# Fitting a minibinder to coenzyme F420:L-glutamate ligase

A site that mixes aromatic rings with acidic and basic side chains poses a chemical problem: a binder must cover the oily surface while compensating any polar group it takes out of water. Here the site belongs to an archaeal coenzyme F420:L-glutamate ligase, and the binder has 94 residues. All structures and binding effects are computed rather than measured.

Target sequence: MELDACIKGRRSIRKFEDKPVPKEVIDELLEAGVSAPSGMNAKPWRFVVIESRDVIRRLSKITKEVLLKGQWPDNLKESFKSERDVIFYGAPLLILMCVPKKEDWRMVNLLDCGLAAQNMFLKAYQEGLGSCFIGFADFLNQDPKMLAEVGVPEDHELIAPMIFGYPAEKPTPKSHEIKILNWIK

Starting binder: MTEREKAIDALMKEIARELSKVNAKFLRDNGKAEDGLQFGVIANEAEGQTAIILWALDKEGEPDLDNMYAAHVPASSTLDEVIAAFRGLQKHFQ

Backbone model:
């Protein structure tokens, strides 16, 4: 599958088949991620790979418990209180991309993680997978004990919680507007 | 540290200075977004920051995750600064 097809075809997927991702494919996702450029070639990415459905469900529950400390409309509060996995959408694979905590480097680390994550999403699409960046799960950083239980050291920050699995939906194609502020010749 | 890293670090320090947790009065006055919008607020007390998140609803009345935006404000922000951050998010829907 050509690169242009992956770039145009990749969409955030939130419905998955109950089919595990083969280890060889997981290895290819990780290789794609670490192939990204990084500021000063620092390669700050550290991964926790979670295939256990029980661990993923537990992280979803804890994420919802953290989110319930916030102020939300009633419909979203009820979703967070429910037993449904509204965080990871029942995905068979969760990959946590983390970085060492470095206050003076955090913006660079965020950018580096974005580059690595997009490589992983494009590779996932090429392998027939759906993927999604789960922004709500960044709130797991407020539970460092839970993150430590799944192998994220306390001197690391979770930047990109990402789910992967074989898609059970086909999103409608979207066109995108290019907004150009200036073009200097 | 590179010049790029220095510039990014300076920006992060300025943003952190302006970040705050959201005032409960702000929620009472602004919790219902118009035109099918919703918003939520959650404090990150460990980081001294508050996230304000604004999103559209899809045609089923659920959060449209493709039209969801966040702003972070420091715990030291005034009510006026929190309102300004929220209004900045509203511009995504104009």
């Amino acid at each position: 599958m050509e690169l242009d097809a992956c770039i145009k075809g990749r969409r955030s997927i939130r419905k998955f088949e109950d089919k595990p991702v083969p280890k060889e494919v997981i290895d290819e996702l990780l290789e794609a991620g670490v192939s990204a450029p990084s500021g000063m070639n620092a390669k700050p990415w550290r991964f926790v790979v979670i295939e256990s459905r029980d661990v993923i469900r537990r992280l979803s529950k804890i994420t919802k418990e953290v989110l319930l400390k916030g102020q939300w409309p009633d419909n979203l509060k009820e979703s967070f209180k429910s037993e449904r996995d509204v965080i990871f959408y029942g995905a068979p694979l969760l990959i946590l991309m983390c970085v060492p905590k470095k206050e003076d480097w955090r913006m660079v680390n965020l950018l580096d993680c974005g580059l690595a994550a997009q490589n992983m999403f494009l590779k996932a699409y090429q392998e027939g997978l759906g993927s999604c960046f789960i922004g709500f799960a960044d709130f797991l950083n407020q539970d460092p004990k839970m993150l430590a239980e799944v192998g994220v050291p306390e001197d690391h920050e979770l930047i990109a919680p990402m789910i992967f699995g074989y898609p059970a939906e086909k999103p409608t194609p979207k066109s995108h507007e290019i907004k150009i502020l200036n073009w200097i010749k | 540290m590179t010049e790029r890293e220095k510039a990014i670090d300076a920006l992060m320090k300025e943003i952190a200075r302006e970040l705050s947790k959201v005032n409960a009065k702000f929620l009472r006055d602004n919790g219902k977004a118009e035109d099918g919008l919703q918003f939520g607020v959650i404090a990150n007390e460990a980081e001294g920051q508050t996230a304000i998140i604004l999103w559209a609803l899809d045609k089923e009345g659920e959060p449209d995750l493709d039209n969801m935006y966040a702003a972070h404000v420091p715990a030291s922000s005034t009510l006026d600064e929190v309102i300004a951050a929220f209004r900045g998010l509203q511009k995504h829907f104009q």

Each candidate is made from the running best, initially the starting binder, and compared with it.

## The loop at 65 and the strand surface

The first candidate has glutamate in place of Leu65; its predicted binding is greatly diminished. The binder's leucine rests against target Arg14, whereas the variant cannot be placed reliably. An acid might seem a natural partner for arginine, but losing nonpolar contact may matter more.

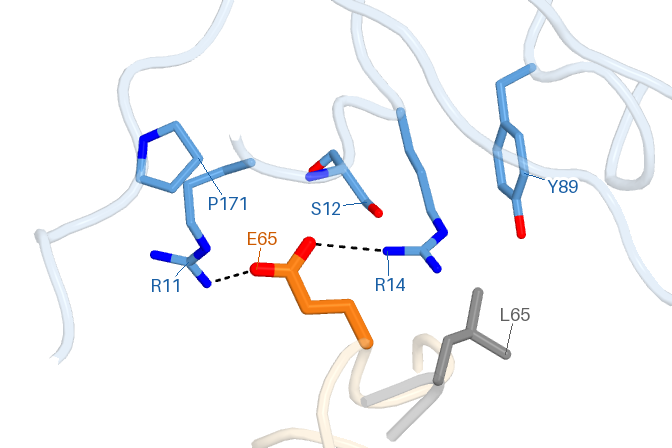
Glutamate (orange) in place of Leu65 (gray), with target residues including Arg11, Arg14 and Tyr89 in blue. Dashes in these pictures mark polar contacts in a single prediction; the description keeps to bonds found in a majority of the models.

With glutamate in place of Arg4 and leucine in place of Ile53, predicted affinity moves upward. Binder position 4 makes no lasting target contact in either form. Leu53, on the second strand, keeps the contact with target Trp72 and adds Phe136. Its different branching plausibly fits these rings better, although the edits are not tested separately. Both are carried forward.

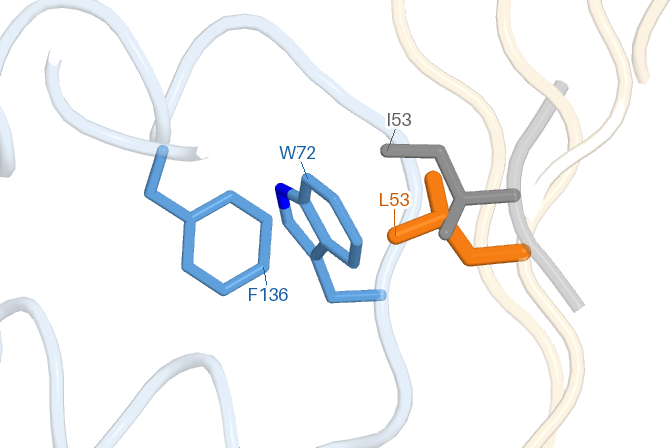
Leucine in place of Ile53, with target Trp72 and Phe136.

The candidate with glutamine in place of Gly40 and leucine in place of Met68 is predicted to underperform the running best by far. Beforehand, the glycine grazes target Gln71 and Trp72, and the methionine grazes target Phe136; afterward, the model finds no dependable binding arrangement. Glutamine may crowd the first strand's approach, but either edit could be responsible.

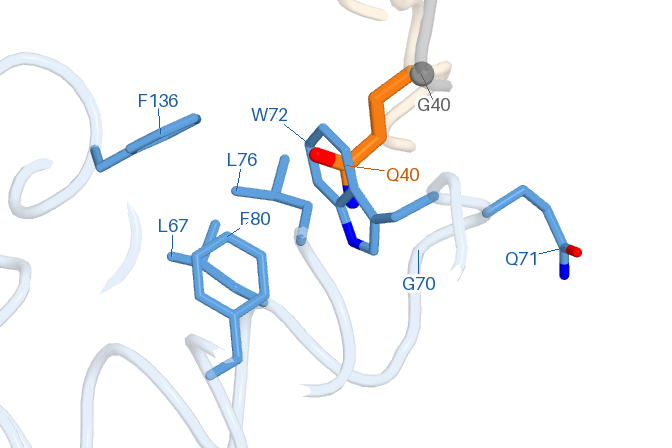
Glutamine in place of Gly40, laid onto the earlier pose, with target residues including Gln71 and Trp72.

## The first strand and the adjoining loop

Per the model, binding with arginine in place of Glu47 moves sharply upward. The binder's glutamate forms a salt bridge with target Arg106 but lies near the acidic Glu157. Arginine bridges to target Asp138 and Glu157 and hydrogen-bonds to the Leu158 backbone, which apparently outweighs its own closeness to Arg106. Binder Asn44 and Ala46 also gain contacts, while Asp66 loses its bridge to target Arg11. This candidate becomes the running best.

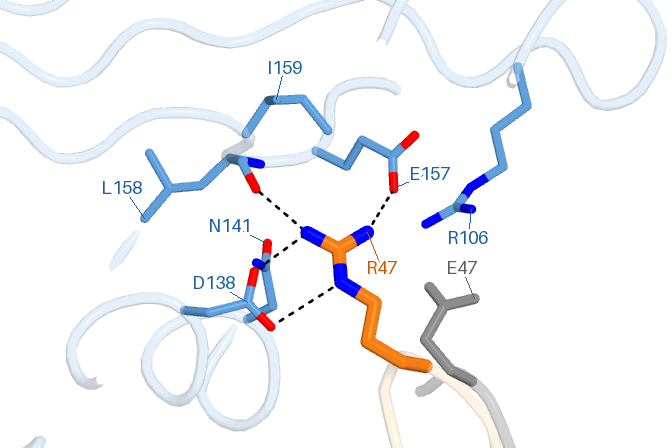
Arginine in place of Glu47, with target residues including Arg106, Asp138, Glu157 and Leu158.

With tryptophan in place of Ile42 and aspartate in place of Arg47, computed binding is far worse. The tryptophan retains contact with target Trp72 and Phe139 but loses Leu67 and Gly70, and the aspartate keeps none of arginine's interactions. An oversized ring and an acid facing acids could both contribute.

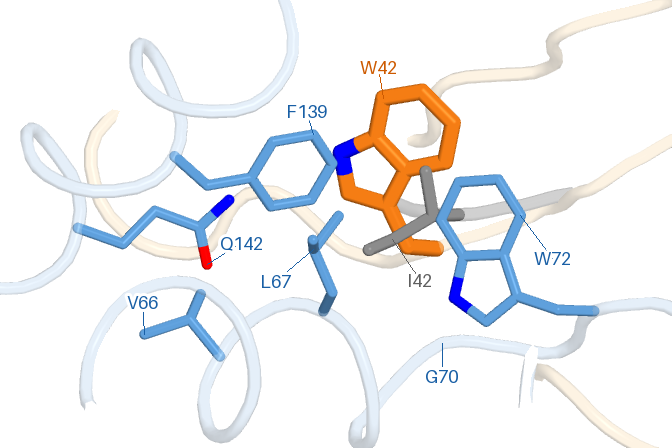
Tryptophan in place of Ile42, with target residues including Leu67, Gly70, Trp72 and Phe139.

The next candidate has histidine in place of Asn44 and leucine in place of Trp55; modelled binding is enhanced. Histidine preserves the contacts with target Asp138 and Phe139 and adds a hydrogen bond to Gln142. Leucine only brushes target Leu76, where tryptophan lay against Trp72, Pro73 and Leu76. That broad aromatic contact seems dispensable, though neither edit can be credited alone. Both are kept.

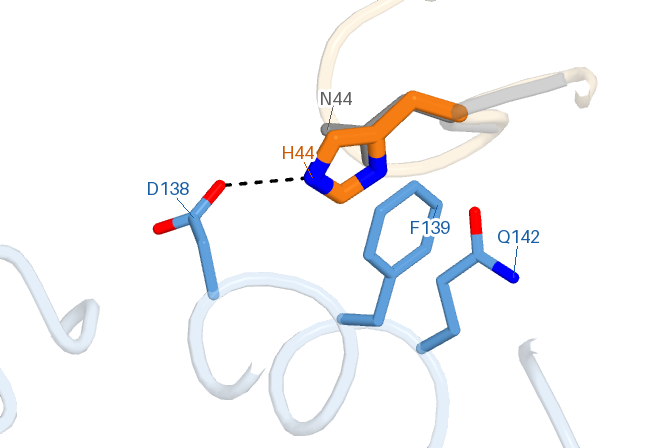
Histidine in place of Asn44, with target Asp138, Phe139 and Gln142.

With asparagine in place of His44 and histidine in place of Leu65, predicted affinity moves upward. The restored asparagine gives up the bond to target Gln142 but keeps that to Asp138. Binder His65 lies against target Arg14, as leucine does, and also hydrogen-bonds to Tyr89; this combination of packing and polarity may explain the gain. Binder Glu62 and Asp66 gain salt bridges to target Arg84 and Arg11, respectively. Both edits enter the running best.

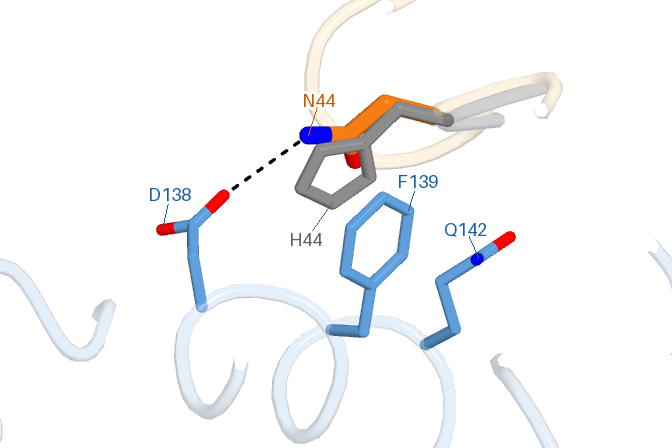
Asparagine in place of His44, with target Asp138, Phe139 and Gln142.

The candidate with methionine in place of Arg47 and methionine in place of Leu57 underperforms the running best in predicted binding. Binder Met47 still touches target Arg106 but loses the salt bridges and backbone hydrogen bond, while position 57 skims target Asn75 either way. Length without positive charge is probably insufficient at 47.

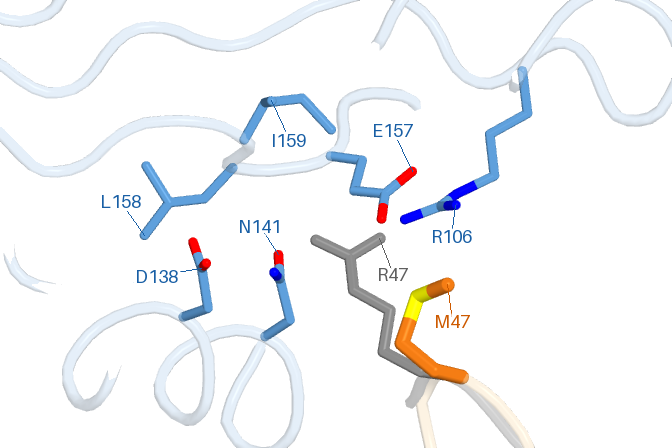
Methionine in place of Arg47, with target residues including Arg106, Asp138 and Glu157.

Per the model, binding with serine in place of Val41 and threonine in place of Ile42 moves steeply downward. Serine keeps the backbone hydrogen bond to target Gln71 but loses valine's packing there. Threonine reaches target Trp72 and Phe139 but no longer Leu67 or Gly70. Smaller, polar side chains appear to cover this surface poorly.

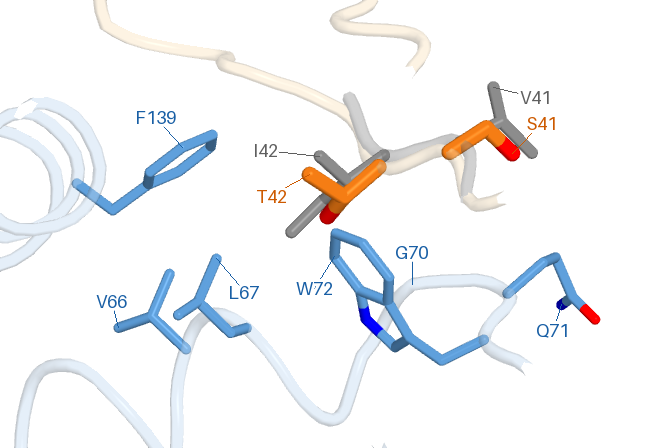
Serine in place of Val41 and threonine in place of Ile42, with target residues including Leu67, Gln71 and Trp72.

With valine in place of Ile42 and leucine in place of Glu45, computed binding is essentially unaffected. Valine keeps all of isoleucine's target partners, unlike the similarly shaped threonine, suggesting that nonpolar character matters here. Leucine turns a glancing contact with target Gln142 into packing and a backbone hydrogen bond, without evident benefit. The running best stands.

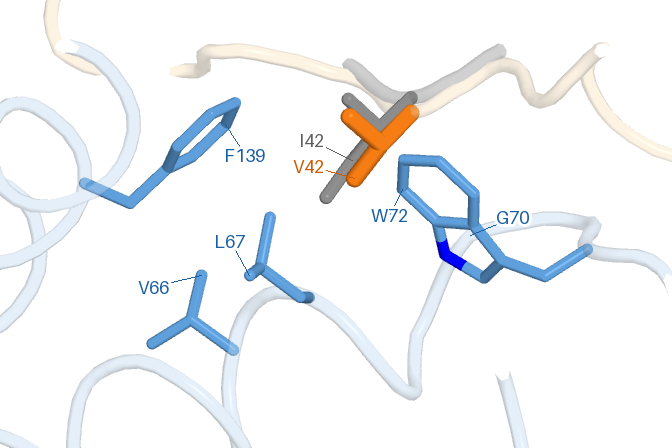
Valine in place of Ile42, with target residues including Leu67, Gly70, Trp72 and Phe139.

Another candidate has methionine in place of Lys32 and threonine in place of Glu45; predicted binding is roughly preserved. Binder position 32 has no persistent target contact before or after. Threonine gains a hydrogen bond to target Gln142, which may merely replace one to water. Neither edit is kept.

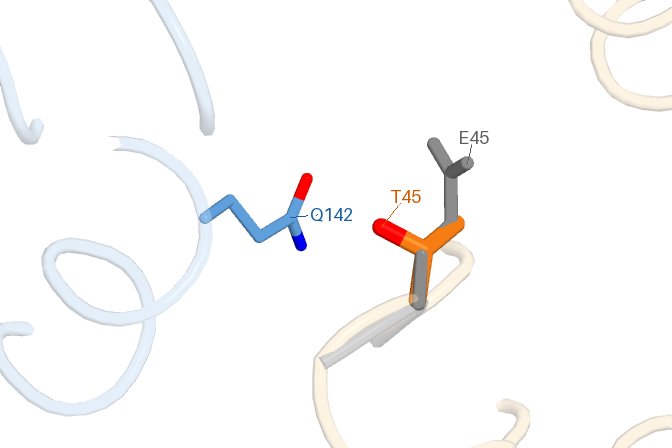
Threonine in place of Glu45, with target Gln142.

## The strands beside target Phe139 and Gln71

With glutamate in place of Ala51, modelled affinity hardly moves. Alanine, on the second strand, scarcely reaches target Phe139, whereas glutamate lies against it. The added contact may be offset by the cost of bringing a charge near the ring. The running best is unchanged.

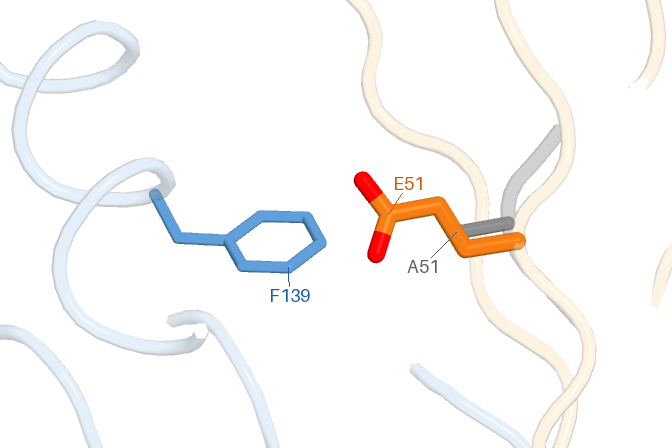
Glutamate in place of Ala51, with target Phe139.

The candidate with asparagine in place of Val41 falls far short of the running best in predicted binding. Both residues touch target Gln71 and pair with its backbone, so local contacts do not explain the drop. However, binder Lys13 and Ala16 lose target Gln71, and binder Gln38 loses its hydrogen bond to target Asn75. Valine, which favors strands, may help hold the wider interface in position.

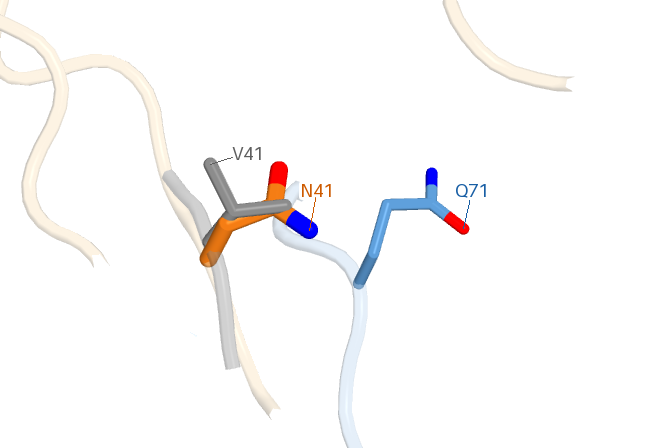
Asparagine in place of Val41, with target Gln71.

## The flanking loops and first helix

Per the model, binding with methionine in place of Phe39 and glutamate in place of Asp66 moves far downward. Binder position 39 only skirts target Gln71, Trp72 and Pro73 in either form. The longer acid switches its salt bridge from target Arg11 to Lys174, and binder Lys13, Ala16 and Gln38 lose the same contacts as in the preceding candidate. New contacts elsewhere suggest a shifted fit, which either edit could cause.

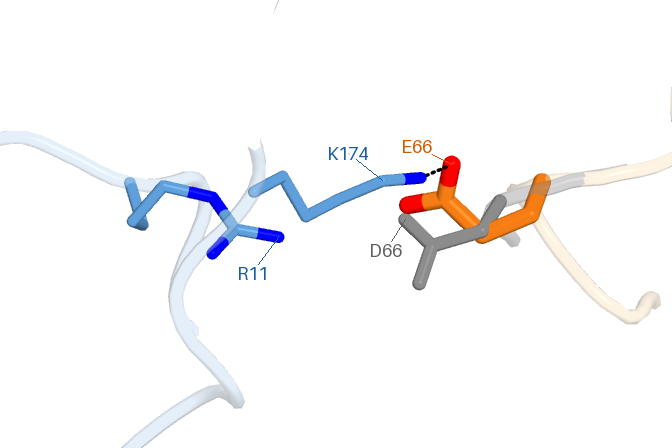
Glutamate in place of Asp66, with target Arg11 and Lys174.

With serine in place of Asp9 and proline in place of Ala33, expected binding is far worse. Position 9, in the binder's first helix, loses faint contact with target Lys69 and Gln71, while loop position 33 has no stable target contact either way. These small differences explain little. The same Lys13, Ala16 and Gln38 contacts disappear again, perhaps because the binder's helix or loop shifts.

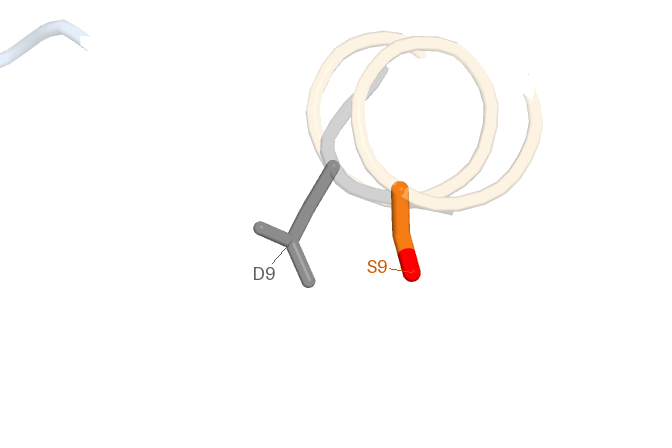
Serine in place of Asp9, with the old binder laid onto the new pose and no target residue close enough to draw.

## The whole interface

The overall best is the seventh candidate, predicted to bind far better than the start through a confidently modelled interface. It differs from the start in carrying Glu4, Arg47, Leu53, Leu55 and His65.

Final binder: MTEEEKAIDALMKEIARELSKVNAKFLRDNGKAEDGLQFGVIANEARGQTAILLLALDKEGEPDHDNMYAAHVPASSTLDEVIAAFRGLQKHFQ

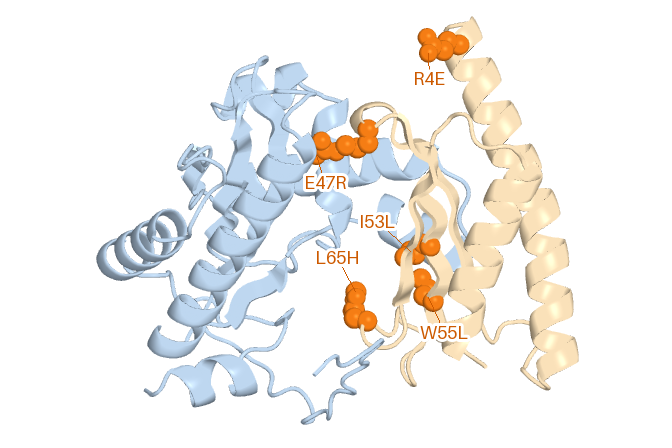
The final complex, with the target pale blue, the binder pale orange and side chains that differ from the start as orange spheres.

The predictions favor a compact, nonpolar center: valine at binder position 41, paired with the backbone of target Gln71; isoleucine or valine at 42, against target Leu67, Gly70, Trp72 and Phe139; and probably leucine at 53, against target Trp72 and Phe136.

Around this center, they most clearly favor arginine at 47, facing target Asp138 and Glu157. The best design also has hydrogen-bonding side chains at 38 and 44, histidine at 65 for target Arg14 and Tyr89, and acids at 62 and 66 for target arginines. Binder positions 45 and 51 tolerate the changes tried.

The predictions argue against asparagine at 41, glutamate at 65 and an acid at 47. On the weaker evidence of paired edits, they also discourage bulky or polar residues at 42, a neutral residue at 47 and a large side chain at 40.